Designing a minibinder against a ribbon-helix-helix protein

The target is a ribbon-helix-helix domain-containing protein from Alphaproteobacteria, possibly one domain of a larger chain. The binder is an 82-residue miniprotein with three helices.

Target sequence: MSSPADQPGAGSVSSLLARLGQDRDRLAPRKRSVRIRGHATSFSLEEPFWQALRRLAAAEGLSLAELVARVDEARGPLNLSAALRVVVLWAQAGLSPTADPDFREPTGGHRR

Starting binder: SISEELRAFFSLLERLIAKLSSSSSSSSTEEYLEELAGLAEIADEYFEEIESNGEGGEAAEEILEIFIITIASVYDEIVSRS

Computed backbone of the complex, before any changes:
Amino acid sequence: MSSPADQPGAGSVSSLLARLGQDRDRLAPRKRSVRIRGHATSFSLEEPFWQALRRLAAAEGLSLAELVARVDEARGPLNLSAALRVVVLWAQAGLSPTADPDFREPTGGHRR
Amino acid sequence: SISEELRAFFSLLERLIAKLSSSSSSSSTEEYLEELAGLAEIADEYFEEIESNGEGGEAAEEILEIFIITIASVYDEIVSRS
């Protein structure tokens, strides 16, 4: 086998894909749904994206259905599943000191 | 830091996605895979940080899994074009 020291970047991709292959069933996209104004809205998300989406909603003081509804309204040409992945990635990458702390003021936006 | 790694990952991802979307000035498959290797190195650095007992636990593991899934999706896109 080639030495990883000879091809450092190539070894990283292969290593990460091997990890995905070990957990392929758990990390596969799964159908999810939320209820928005009495209607079921379905999309497909991998478990890590699903959990990150739930954490994002909680951090923003929103129900999961409200977060999904906002993304659905804003998505433009993206399908909903793709838009949700982008929002999760953006939230993970765009965490600034003020974005999350500003959101700490809970709206109490849970159910009514 | 974790915040810097997240931003570097997204920045590289955006550039790679933009190149794939504008394939009129297309790079070779090898060039795309080299850029993907940059994403993978960021994920490995992040993994090493959580193994060195970074914070977060489950949240940090979720971020790593998100990186891996994203890399796999981009890899599939690159090879399906060739």

The site is mostly helical. It takes in the target's N-terminal stretch from P4 to L27, a middle segment from E46 to R55, and a later region from P77 to about E105, and it mixes nonpolar side chains with charged ones. All structures and binding outcomes here are computed, with none measured in the laboratory. Each candidate is made from the current lead and compared with it, beginning with the starting binder, which the prediction cannot place reliably on the target.

Q: What happens with L36Y, A40L and D44E, all on the binder's second helix?

A: The candidate comes out behind in the prediction. All three side chains grow, and position 44 keeps its negative charge. Neither version settles into a trustworthy position on the target, so contacts cannot explain the difference.

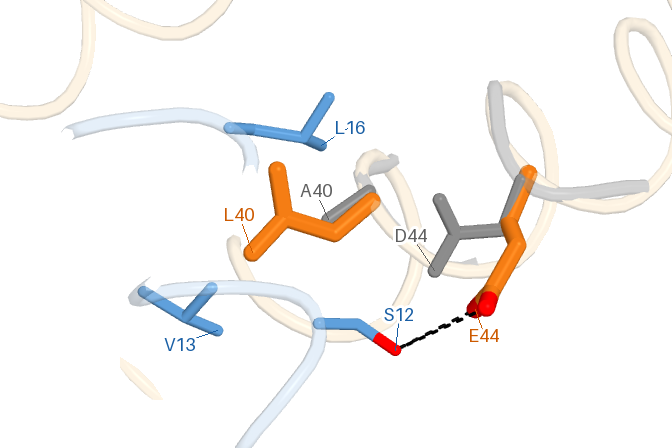
A40L and D44E near target S12, V13 and L16, with the old binder overlaid on the new pose, old side chains in gray, new ones in orange and target residues in blue. Here and below, any dashes link polar atoms that lie close in one sampled model; the text counts only contacts that most of the models share.

Q: How about E41L on the second helix, with L64A and I69L on the third?

A: Predicted affinity decreases. The mutations remove a charge, shorten one nonpolar side chain and move the branch point of another. The placement is still uncertain, leaving no basis for blaming any one of them.

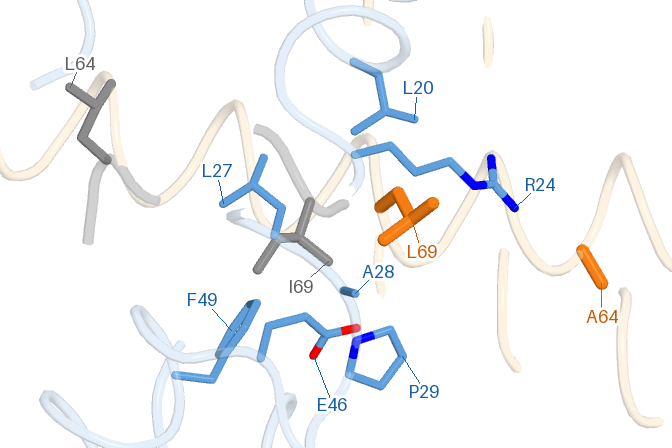
I69L and L64A, with target residues including L20, L27, E46 and F49.

Q: What do L6I on the first helix and I68V on the third do?

A: This pair falls behind in the prediction. Both are conservative swaps among nonpolar residues, and with no dependable model of the complex, the cause is unclear. The starting binder remains the current lead.

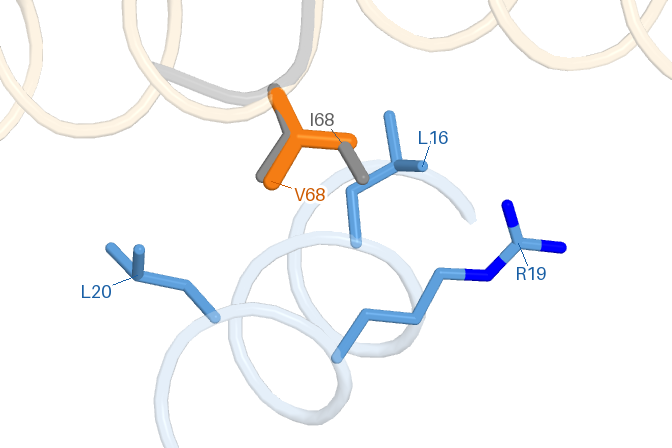
I68V beside target L16, R19 and L20.

Q: What follows from D44N alone, on the second helix?

A: Predicted affinity increases. The binder now has a credible pose, in which N44 forms a hydrogen bond with target S12 and rests against target L16. Asparagine is about the size of aspartate, but it is neutral and can donate hydrogen bonds as well as accept them. A plausible reading is that an amide is easier than a charged carboxylate to tuck between a serine and a leucine. The glutamate tried here earlier, alongside other mutations, also gave no reliable pose. D44N is carried forward into the current lead.

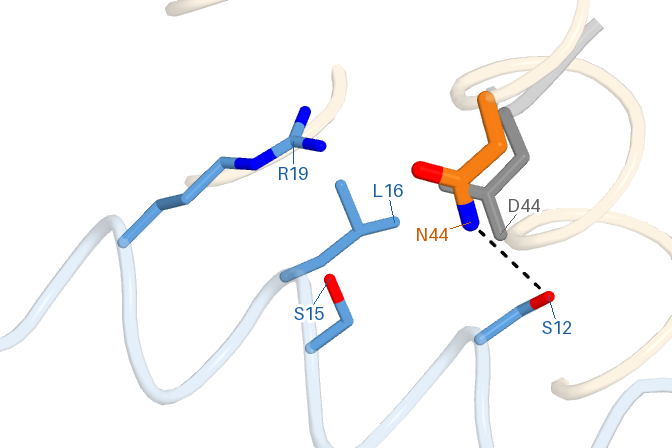
D44N with target S12, S15, L16 and R19.

Q: And S21D, on the first helix?

A: The prediction is essentially unchanged. Neither serine nor aspartate keeps a lasting contact with the target in this pose. Elsewhere, binder L6 loses target Q92, binder I66 loses target L89, and the hydrogen bond from binder N44 to target S12 disappears. That bond alone therefore seems unlikely to account for the benefit of N44. The mutation is not kept.

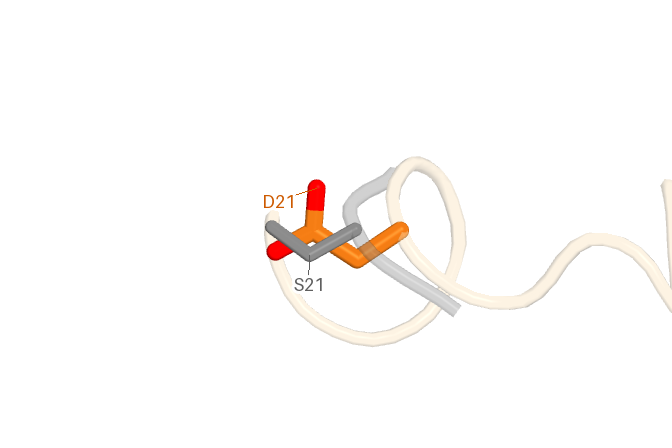
S21D, with no target residue near enough to be drawn.

Q: What does E14A do on the first helix?

A: It finishes about level in the prediction. The glutamate has no consistent partner, and the alanine only grazes target V86 and L89. Nearby contacts reshuffle: binder R7, F10 and I17 pick up target A93, Q92 and V86 respectively, while binder F10 lets go of target W90 and L95, and binder L6 of target Q92. The gains and losses may simply cancel, and the current lead stays.

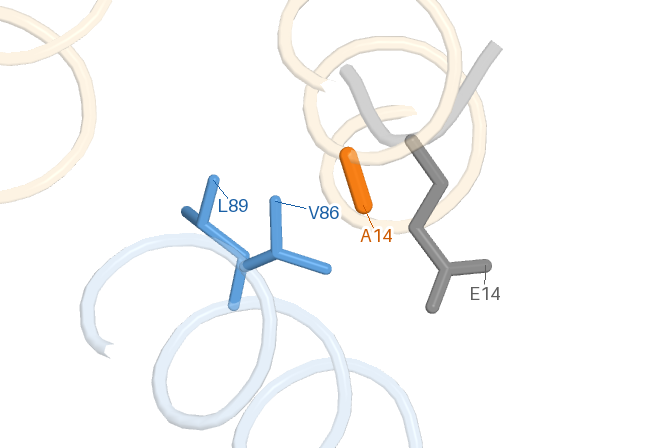
E14A near target V86 and L89, with the old binder overlaid on the new pose.

Q: What comes of A37H and F47R on the second helix, together with I66M on the third?

A: This candidate comes out ahead in the prediction. Binder I66 lies against target P48, F49 and L89; methionine keeps these and also reaches V88 and Q92, as a longer, flexible chain might on an uneven, largely nonpolar surface. At binder position 37, histidine meets target V13 where alanine met G9. At 47, phenylalanine's contact with target R19 goes, and arginine finds no regular partner.

Binder I17 and S21 also gain target L78 and P77, while binder N44 loses its bond to target S12 and binder Y75 leaves target L17. Methionine is an appealing explanation, but no candidate isolates it. All three mutations join the current lead.

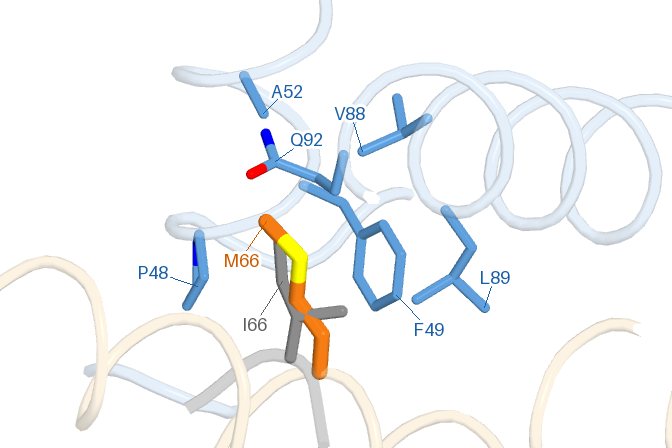
I66M among target P48, F49, A52, V88, L89 and Q92.

Q: How does the binder take L13F, E41D and E62D, one on each helix?

A: Predicted affinity decreases. In the current lead, binder L13 brushes target V86 and L89, binder E41 brushes target G11, and binder E62 forms a salt bridge with target R55. The candidate can no longer be placed with confidence. The ring may crowd the interface, or the shorter acid at 62 may fall short of the arginine, but these possibilities cannot be separated.

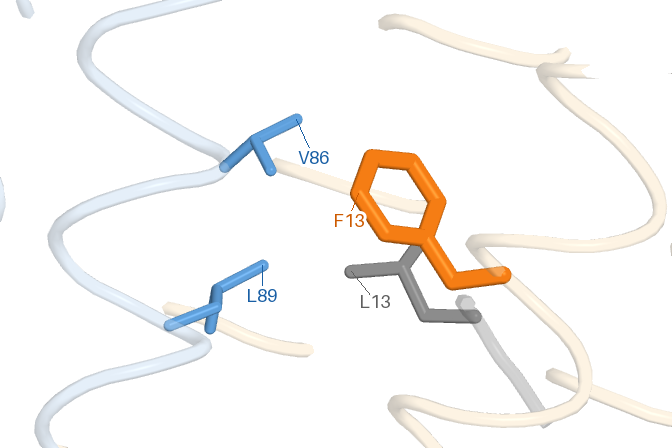
L13F next to target V86 and L89.

Q: What about I71L, on the third helix?

A: It comes out behind in the prediction. Isoleucine lightly touches target V13 and L16, whereas leucine sits more fully against L16 and no longer meets V13. These contacts do not clearly explain the loss. The two side chains are isomers, so shape presumably matters, either at the interface or within the binder.

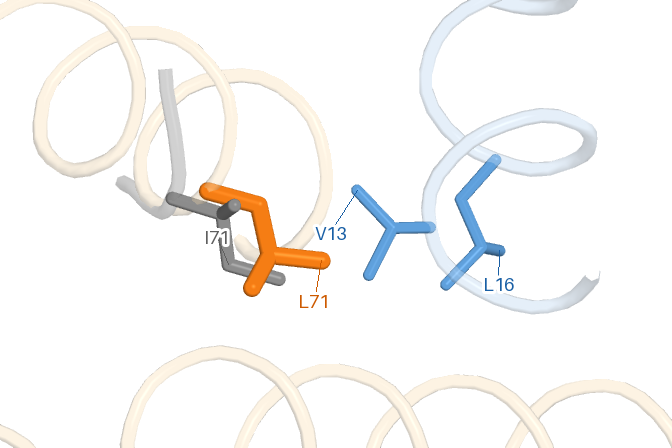
I71L beside target V13 and L16.

Q: What is the effect of I17L on the first helix, with E62D and L64A on the third?

A: Predicted affinity goes down. Binder L17 keeps the isoleucine's contact with target L78 and adds A82. However, binder D62 loses the salt bridge to target R55, probably because aspartate is one carbon shorter, and binder A64 gives up the leucine's contact with target R19.

Binder E61 also loses its salt bridge to target R19, and binder E65 and T70 part from target L27 and L89. Binder H37 and Y75 gain target G9 and L17. A loosened third helix would fit the result, though no single mutation is shown to be responsible.

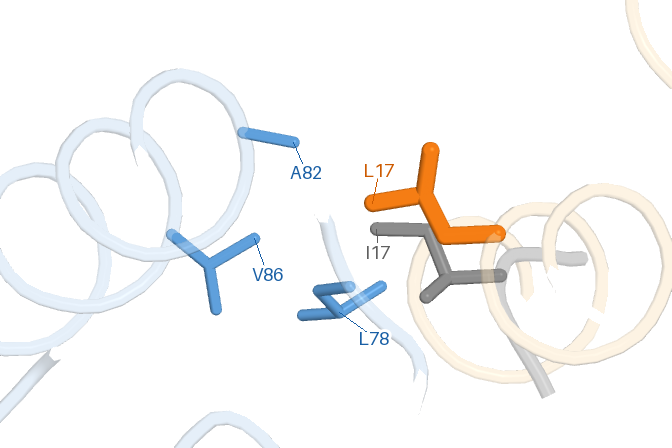
I17L with target L78, A82 and V86.

Q: Where do R7H on the first helix and E41L and A43V on the second leave the design?

A: Predicted affinity holds about steady. Binder R7 skims target A93 and L95, while histidine leans on W90 and L95. Binder position 41 stays marginal, exchanging a light touch on target G11 for one on S12, and valine at 43 meets target L16 just as alanine does. Binder I71 and Y75 gain target L16 and L17, and binder L6 loses target A93. The extra nonpolar contact brings no net benefit, so none of these mutations is kept.

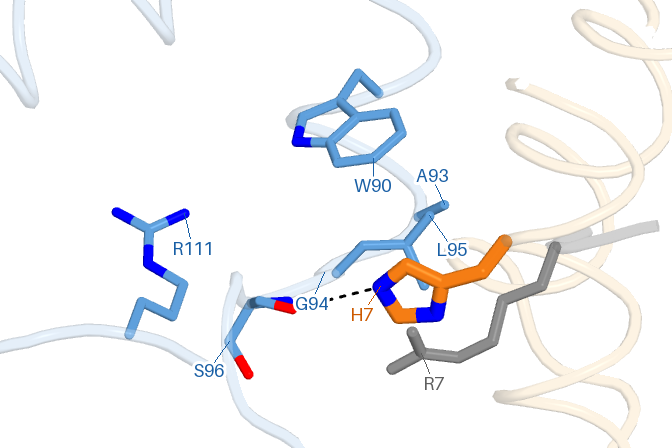
R7H near target W90, A93, G94 and L95.

Q: What happens with I17F, E41Q and L64R, one per helix?

A: The candidate falls far behind in the prediction. Binder I17 had rested on target L78, E41 had grazed target G11, and L64 had lain along target R19; now the pose as a whole is unreliable. Phenylalanine may be too bulky at 17, and arginine at 64 could repel target R19. Both are inferences, since the mutations come together.

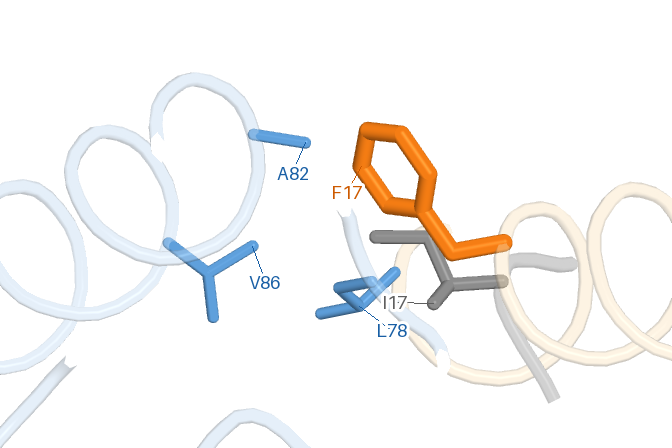
I17F beside target L78, A82 and V86.

Q: What do E14A and A18I do together on the first helix?

A: Predicted affinity increases by a large margin. Neither old residue holds a consistent contact, but now the pose shifts, with binder A14 against target L89 and binder I18 against target V86 and W90. Binder R7, F10 and S21 gain target A93, Q92 and L78 respectively, while binder L6, F10 and I17 give up target A93, W90 and L78.

A small residue at 14 may let the helix approach while a larger one at 18 covers the nonpolar patch. E14A alone made little difference in an earlier lead, which points toward A18I or the pairing, but A18I is not tested by itself. Both mutations enter the current lead.

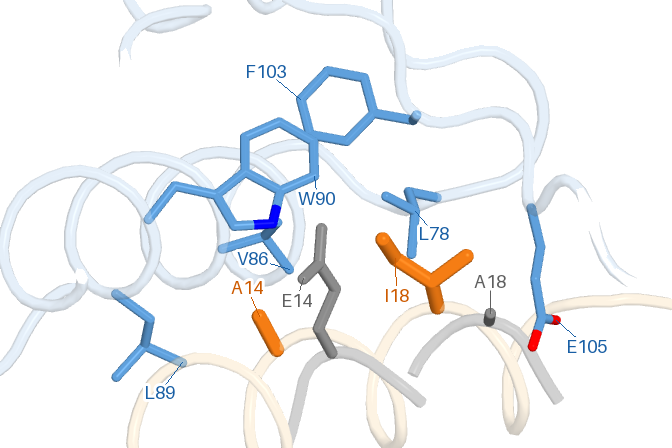
A18I and E14A with target L78, V86, L89 and W90, the old binder overlaid on the new pose.

Q: And K19R, on the same helix?

A: The prediction hardly moves. Lysine has only a glancing contact with target E105, and arginine has no lasting one. The charge is preserved at a position that appears peripheral, and the lysine stays.

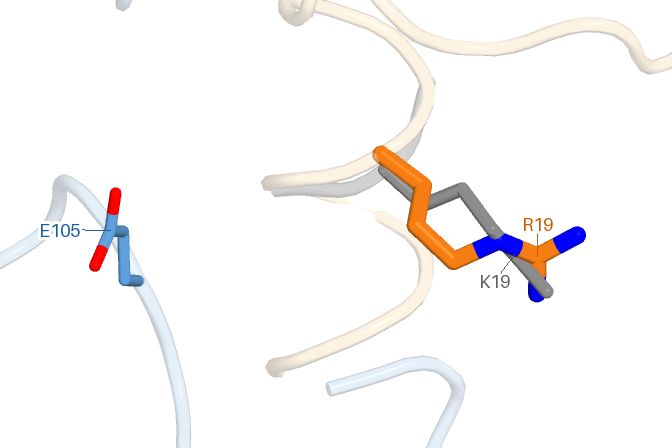
K19R near target E105.

Q: What does A14Y do on the first helix?

A: Predicted affinity decreases sharply. Alanine sits against target L89, whereas tyrosine only skims target L78, V86 and F103, and the pose moves. Binder R7 loses target A93, and binder F10 loses target Q92 and A93. Binder L6, F9 and F10 find target A93, L89 and V86 instead. The rigid ring probably cannot fit where alanine does, while the flexible glutamate tolerated earlier could presumably turn aside.

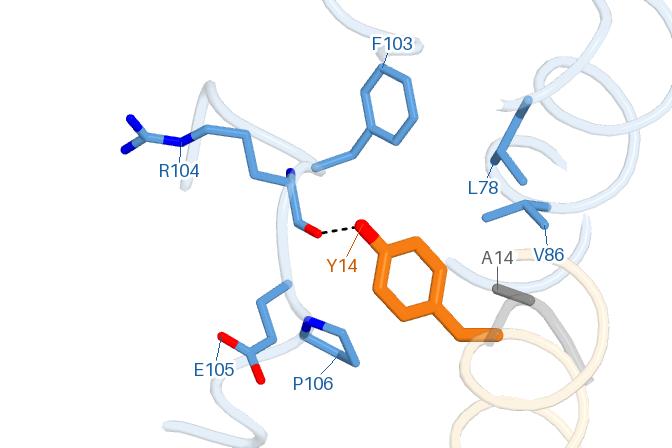
A14Y with target L78, V86 and F103, the old binder overlaid on the new pose.

Q: How does A40I fare on the second helix?

A: It comes out behind in the prediction. Both residues contact target S12 and V13, so the added bulk finds no new partner. Binder N44 and R47 lose their hydrogen bonds to target S15, suggesting that isoleucine nudges the helix out of position. The compensations are evidently insufficient: binder E51 forms a salt bridge with target R19, binder L64 and M66 gain target R19 and P48, and binder R47 no longer sits close to the like charge of target R19.

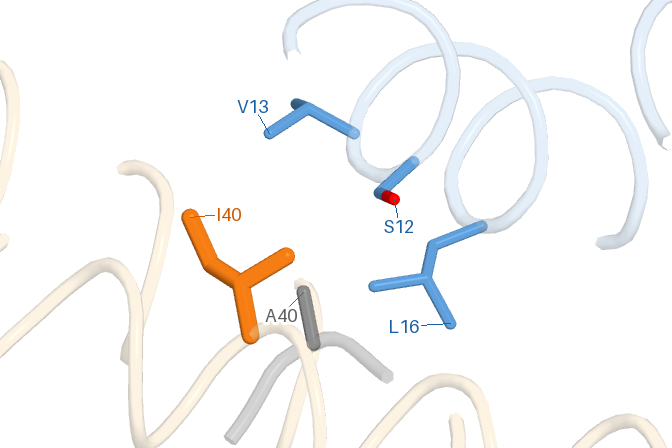
A40I beside target S12, V13 and L16.

Q: What results from I18V on the first helix and R47Y on the second?

A: This pair lands far behind in the prediction. Valine keeps target V86 but does not reach W90. In the current lead, binder R47 lies along target R19, despite their shared charge, and hydrogen-bonds to target S15. Tyrosine keeps the R19 contact without that bond, and binder N44 loses its bond to S15 too.

Binder R7 moves from target A93 to Q92, bonding to its backbone, while binder F10 loses target A93 and binder A14 gains target W90. Either mutation could be behind the drop.

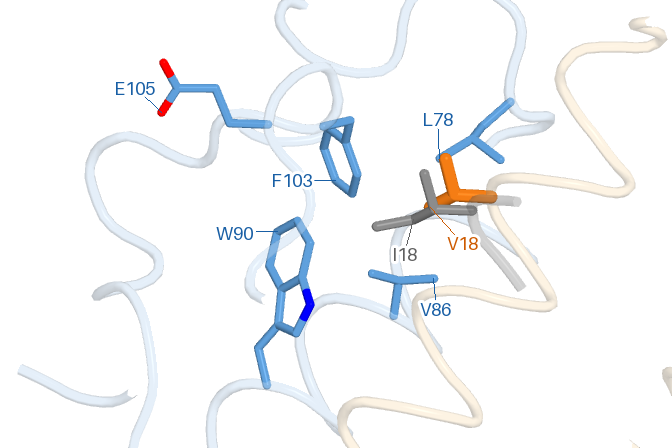
I18V with target L78, V86, W90, F103 and E105.

Q: What about I18V with H37S on the second helix and V79Q on the third?

A: Predicted affinity stays about the same. Binder V18 again touches target V86 without W90. Serine at 37 keeps histidine's contact with target G9 and adds a hydrogen bond to its backbone, and binder L36 gains target V13. Position 79 stays clear of the target with either residue.

Since valine is tolerated here, R47Y becomes the likelier cause of the previous drop, although S37 could be masking a cost at 18. The current lead is retained.

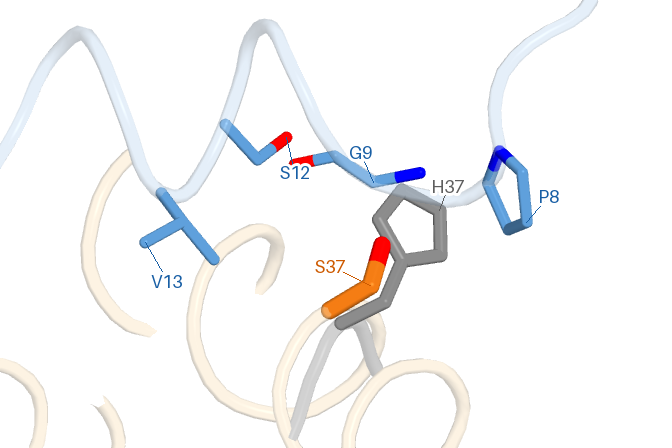
H37S near target P8, G9, S12 and V13.

The best design overall carries E14A, A18I, A37H, D44N, F47R and I66M. It comes out far ahead of the starting binder in the prediction, with a confidently modelled interface.

Final binder: SISEELRAFFSLLARLIIKLSSSSSSSSTEEYLEELHGLAEIANEYREEIESNGEGGEAAEEILEMFIITIASVYDEIVSRS

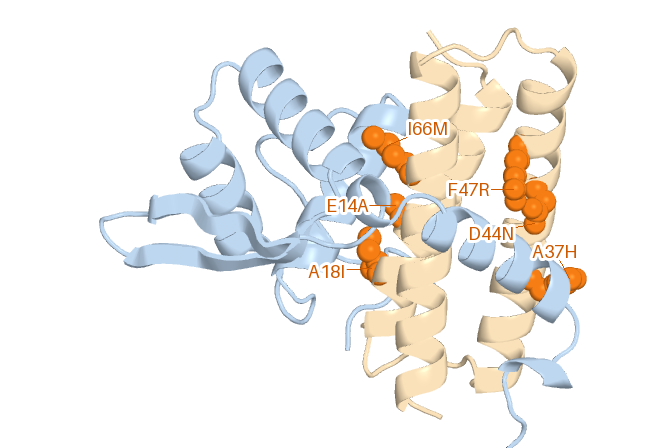
The final complex, with the target in pale blue, the binder in pale orange and side chains that differ from the start as orange spheres.

So what does this target want from a binder? On the binder's first helix, the predictions favor a nonpolar face: F10 against target L89, Q92 and A93, a small residue at 14 against target L89, and branched side chains at 17 and 18 over target V86, with I18 also reaching target W90. On the second helix, they favor alanine at 40 beside target S12 and V13, a neutral amide at 44 bonding to target S12 and S15, and probably arginine at 47 to share the bonding to S15.

On the third helix, the favored design sets M66 against target F49, V88 and Q92, I69 against target L27, P48 and F49, and I68, I71 and Y75 along the target's helix from V13 to L20. Binder glutamates 61, 62 and 65 pair with target R19, R55 and R26 respectively.

The predictions argue most directly against tyrosine at binder position 14, isoleucine at 40, aspartate at 44 and leucine at 71. With less certainty, because the mutations came in groups, they also discourage phenylalanine at 13 or 17, tyrosine at 47, a shortened acid at 62, and alanine or arginine at 64.